Biochemist: An exposed helical phenylalanine marks this site on an HTH cro/C1-type domain-containing protein.

The target: MWLTTEAFNVIVNRLKVYRAANGWTQQDLADRLGVTRQTIAAVENGKYSLSLKMAFDIAKAFGVQLQDVFQDADEKDK

The starting minibinder, 91 residues long: MSEELRRALEEAVEAFREAGRHPEGGSLSKEEYYRLMERKAELIRRAARGGPEALRRVERYLEKAAEPKYGPAIIRAFLALMRLIRVAERQ

Predicted starting complex, target first:
Amino acid sequence: MWLTTEAFNVIVNRLKVYRAANGWTQQDLADRLGVTRQTIAAVENGKYSLSLKMAFDIAKAFGVQLQDVFQDADEKDK
Amino acid sequence: MSEELRRALEEAVEAFREAGRHPEGGSLSKEEYYRLMERKAELIRRAARGGPEALRRVERYLEKAAEPKYGPAIIRAFLALMRLIRVAERQ
């Protein structure tokens, strides 16, 4: 059986938007979070198994709430 | 209660129950994790009777108590809880 994580776990994000609003590179955000730039790139592209802690840390780094950065693609249009 | 609030509450409750079916990387057994998430869902249901301030207290408690290794299912559950709080605040 061929399943992808993305087919069953659709959390969309606005990292690029908030990062750009702050004038930050991926490296700048990575430094603030204590992770690699490659990790940030993977998160932005939906290829990273994101922990709840990291999701909240990202939102805190941008000074916004979790739901401002991350949305459930199946339900955000409601 | 408004239809919007009722729907948001049921979505948050079900999201926590669904997260309990996916014990991703935690230290608890499958049964312990399922029962923990069921208790969290019930806490949310009870807090909804107390309005948005009660829901915000529960959210902060649940955030502080969350294991850092729980993955996408718990994130979806918290998103549903945040939406419930926003809906409740608009009532």

Structural biologist: Every structure and binding effect here is predicted rather than measured, and may be mistaken.

Biochemist: Take binder changes E63A and I75V. E63 touches target F56 and pairs with K60; I75 nestles among target I11, L50, S51, L52 and A55. Does the modelled complex tighten or loosen?

Structural biologist: It loosens greatly, leaving no reliable pose. Losing a salt bridge and trimming a hydrophobic contact could both contribute.

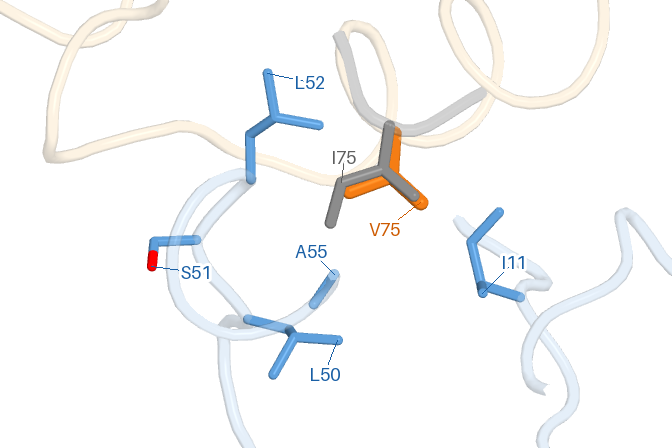
I75V overlaid on the earlier pose, old side chain gray and new orange, with target I11, L50 and L52 blue. In every panel, a dashed line is a polar contact in that particular model; the text goes by what most predictions agree on, which may be fewer bonds.

Biochemist: M82 rests against target F56 and Q67. Should M82D bind worse than the start?

Structural biologist: Yes, far worse in prediction, with no dependable placement. A carboxylate probably resists burial beside an aromatic ring.

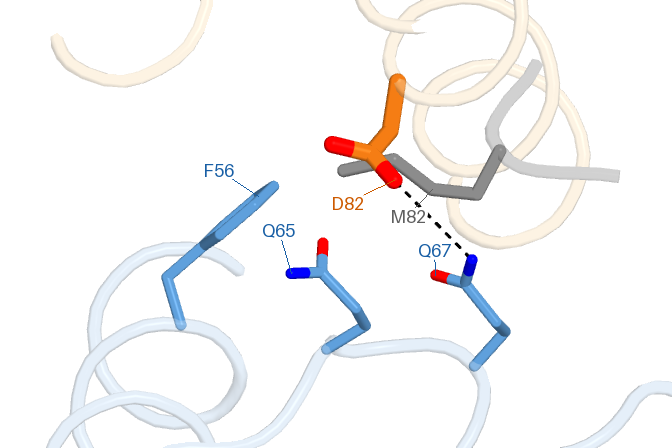
M82D with target F56, Q65 and Q67.

Biochemist: H22 has no steady target contact; E63 meets target F56 and K60. Would H22L with E63A hurt?

Structural biologist: Yes, it's predicted to hurt, and the pose is uncertain. Losing E63's contacts is a plausible cause, though not isolated.

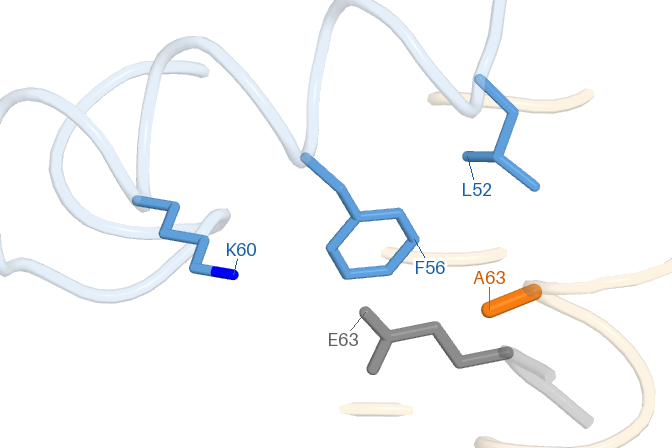
E63A with target L52, F56 and K60.

Biochemist: R83 forms a salt bridge with target E75. After R83K, does binding go down?

Structural biologist: No, predicted binding stays about level. Lysine preserves the charge and the bridge, though binder P68 loses its hydrogen bond to target S51. The start remains our working design.

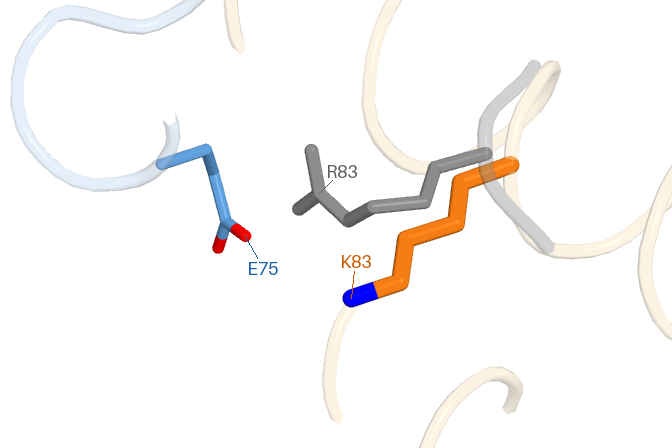
R83K with target E75.

Biochemist: Loop residues L28 and K69 lack steady target contacts. Do L28M and K69L make a stronger or weaker binder?

Structural biologist: A stronger one, computationally, so both carry forward. M28 makes no steady contact, but L69 lies against target L52, their backbones hydrogen-bonded, and binder G71 bonds likewise to target L50. That pairing may outweigh a few contacts lost nearby.

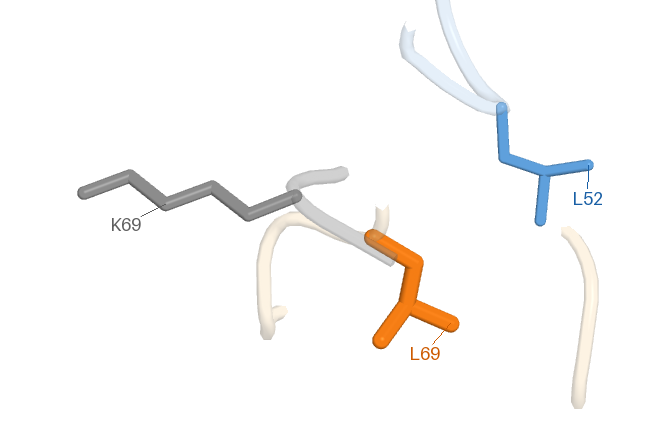
K69L with target L52.

Biochemist: Now E24D, F78Y and L79A. E24 hydrogen-bonds to target S49, F78 touches target L52 and F56, and L79 meets target L66, Q67, F70 and Q71. Tighter or looser?

Structural biologist: Much looser in the model, without a trustworthy pose. Shrinking L79 or burying a hydroxyl could spoil hydrophobic packing, but this round cannot separate the three.

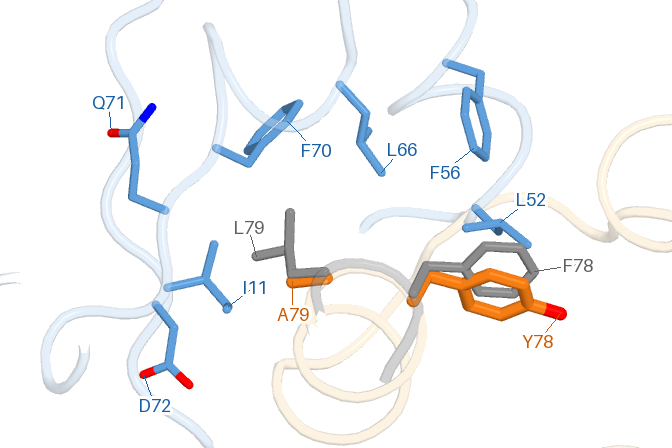
L79A and F78Y overlaid on the earlier pose, with target L52, F56, L66 and F70.

Biochemist: E59 grazes target F56, and R83 currently has no steady partner. Should E59D with R83L bind worse than the working design?

Structural biologist: Yes, it's expected to bind far worse, with no clear pose. Such sparse contacts don't explain why.

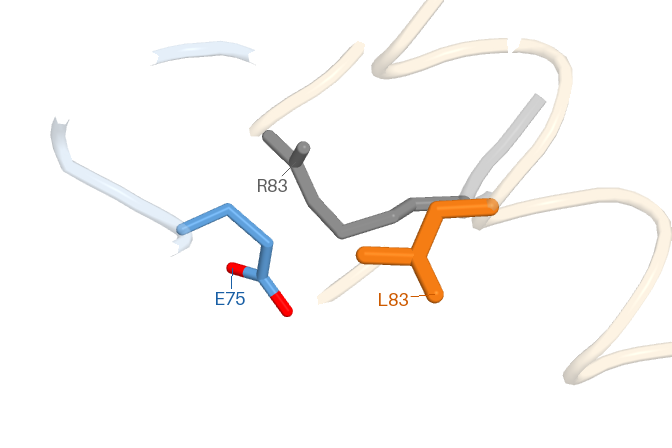
R83L with target E75.

Biochemist: P72, early in the binder's fourth helix, touches target N9. Would P72A hurt?

Structural biologist: No, it's predicted to help greatly, and joins the working design. A72 settles against target I11 and Y48, while binder I75 reaches target F70 and binder R76 reaches target V10. Replacing the rigid ring with a methyl probably lets the helix seat closer.

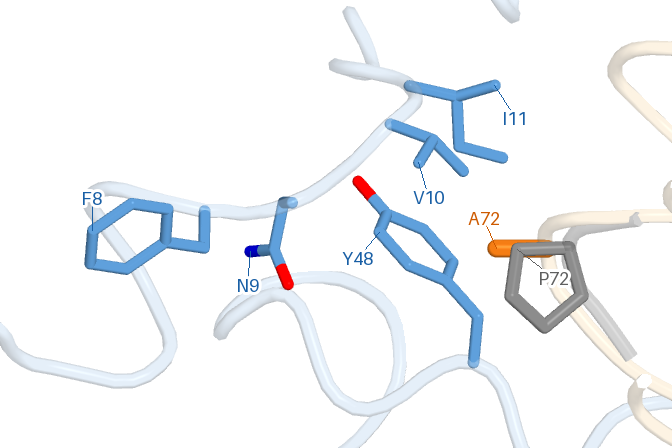
P72A with target N9, V10, I11 and Y48.

Biochemist: Y70 leans on target S51, and L79 on target L66, Q67, F70 and Q71. After Y70H and L79Q, does binding fall?

Structural biologist: Yes, predicted binding falls steeply, and no convincing pose emerges. A polar amide likely suits that greasy patch poorly, though Y70H may contribute.

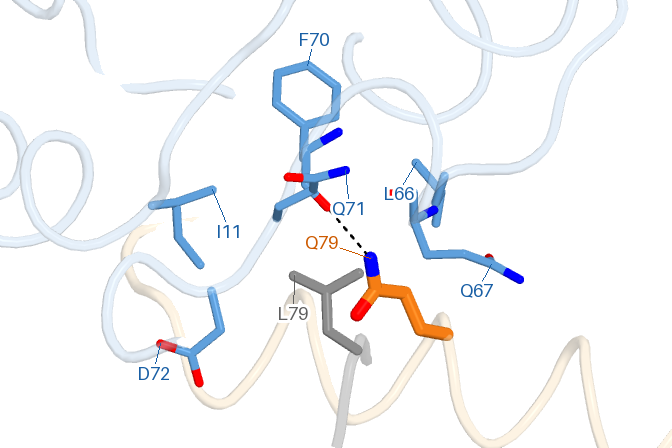
L79Q with target L66, Q67, F70 and Q71.

Biochemist: Consider E59Q, L62I and M82L. E59 brushes target F56, L62 has no steady contact, and M82 now touches target L66 and Q67. Stronger or weaker?

Structural biologist: Stronger, by prediction; all three stay. Q59 has no steady contact, I62 skims target L52, and L82 only brushes methionine's partners. The benefit may be indirect: binder A66 gains target L52 and K53, and binder F78 gains target L66.

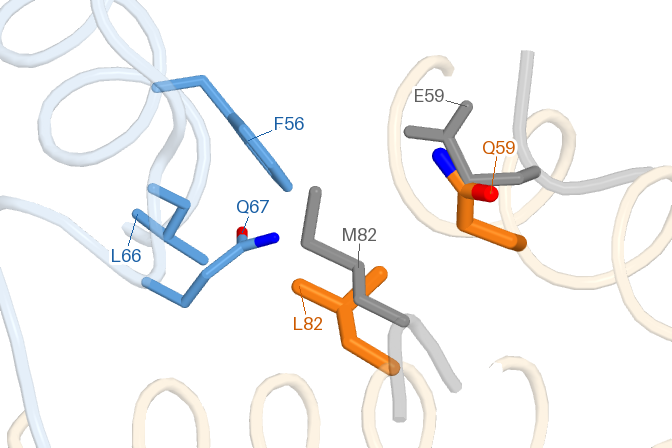
M82L and E59Q with target F56, L66 and Q67.

Biochemist: E24 now grazes target Y48, while L69 holds target L52 by backbone and side chain. Do E24K and L69V tighten or loosen things?

Structural biologist: They loosen the modelled complex considerably. K24 finds no steady partner, and V69 loses the backbone bond, merely skimming target S51 and L52. Valine's branching near the backbone may distort the loop.

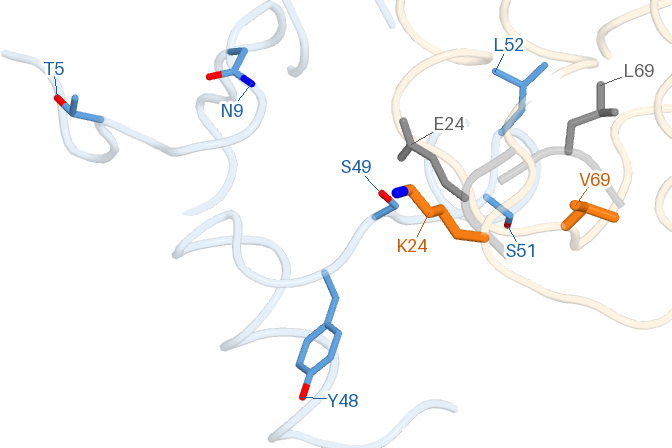
L69V and E24K with target Y48, S51 and L52.

Biochemist: A72 sits against target I11 and Y48. Should A72T bind worse?

Structural biologist: Yes, much worse, as computed. T72 keeps target I11 but loses Y48, and binder I75 and L79 both leave target F70. The larger, branched side chain probably props the helix away.

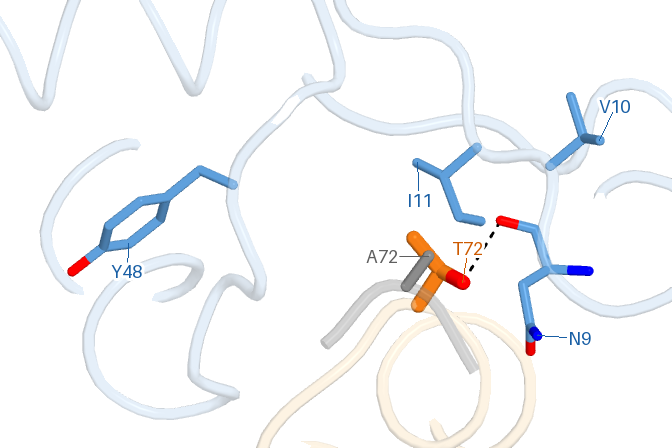
A72T with target I11 and Y48.

Biochemist: F78 fits among target L52, F56 and L66. Would F78W hurt?

Structural biologist: Yes, it's predicted to hurt badly. Tryptophan keeps those partners, but binder I75 loses target A55, and binder L79 loses target L66 and F70. The bigger ring seems to displace its neighbours.

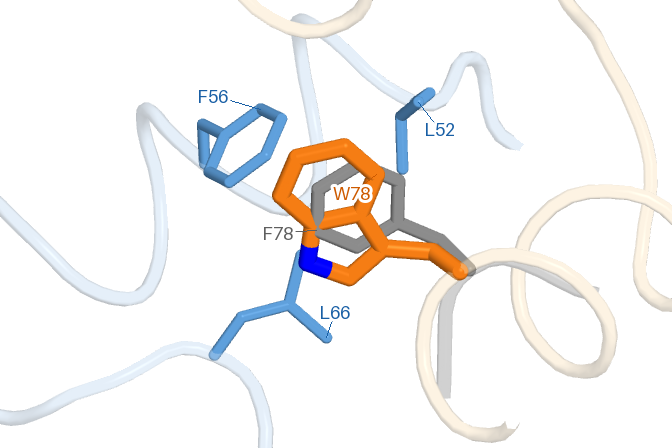
F78W with target L52, F56 and L66.

Biochemist: A72 meets target I11 and Y48, and I74 meets target L52. After A72F and I74V, does binding drop?

Structural biologist: Yes, computed binding drops sharply. V74 keeps its partner, but F72 loses target Y48, and binder I75 loses target F70. The resemblance to threonine suggests crowding at 72, without clearing I74V.

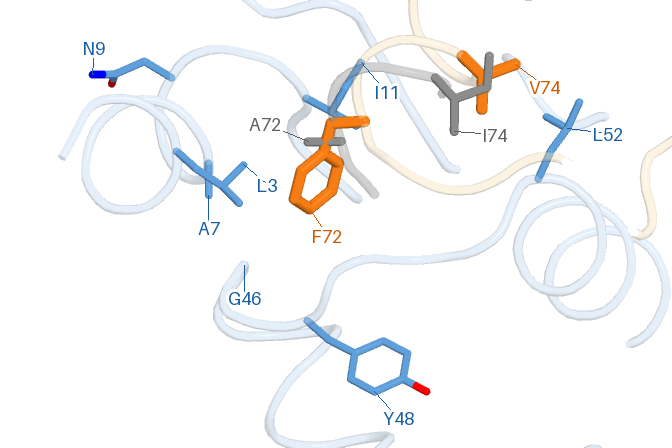
A72F and I74V with target I11, Y48 and L52.

Biochemist: K40, in the second helix, has no steady target contact; L69 touches and backbone-bonds to target L52. Is K40E with L69H stronger or weaker?

Structural biologist: Stronger in the model, and both are kept. H69 preserves both interactions, E40 has no steady partner, and binder I74 loses target L52. The contacts leave this gain unexplained.

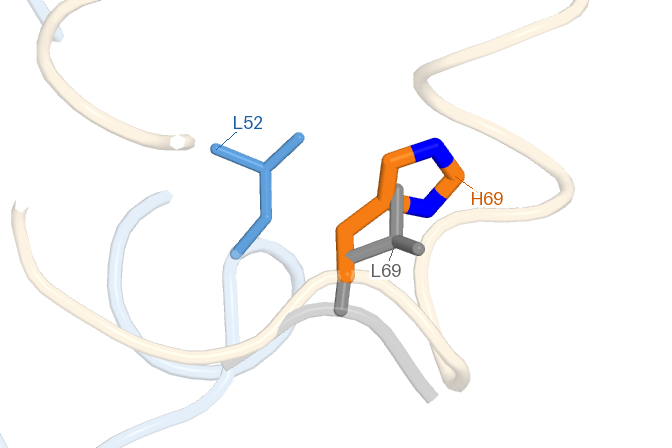
L69H with target L52.

Biochemist: Loop residue A66 lies against target L52 and K53. Does A66W tighten or loosen the complex?

Structural biologist: It's predicted to loosen it greatly. W66 makes no steady contact, and binder Y70, A72 and R76 lose target L50, Y48 and I11, respectively. Tryptophan probably cannot fit where alanine does.

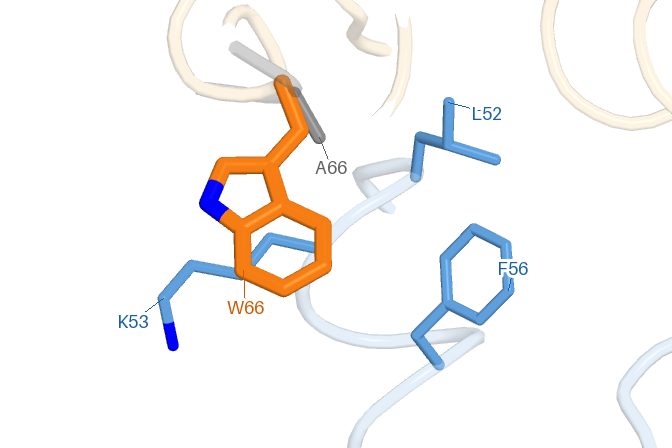
A66W with target L52, K53 and F56.

Biochemist: Which design comes out best?

Structural biologist: The one carrying L28M, K40E, E59Q, L62I, K69H, P72A and M82L. It has a confidently modelled interface and is predicted to bind far better than the start.

Its sequence: MSEELRRALEEAVEAFREAGRHPEGGSMSKEEYYRLMEREAELIRRAARGGPEALRRVQRYIEKAAEPHYGAAIIRAFLALLRLIRVAERQ

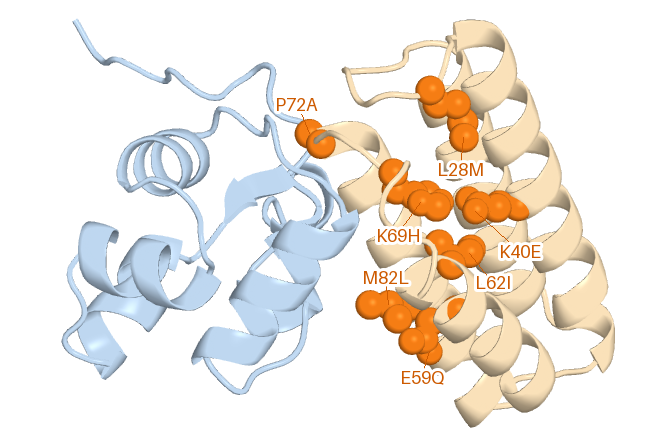
The final complex, target pale blue and binder pale orange, with side chains that differ from the start as orange spheres.

Biochemist: So what does this target want from a binder?

Structural biologist: The predictions favor a backbone-paired loop followed by a closely seated hydrophobic helix. Binder positions 69 and 71 hydrogen-bond to the backbone of target L52 and L50, with leucine or histidine suiting 69. Small alanines fit at 66 and 72. Binder I75, F78 and L79 cover the nonpolar surface formed by target I11, L50, L52, F56, L66 and F70, with leucine or methionine alongside at 82. At the rim, binder E63 touches target F56, while binder R76 and R83 form salt bridges with target D72.

They disfavor extra bulk at binder 66, 72 or 78, and aspartate at 82. Less certainly, because those changes come in combination, they also disfavor alanine at 63, valine at 69 or 75, and a small or polar residue at 79.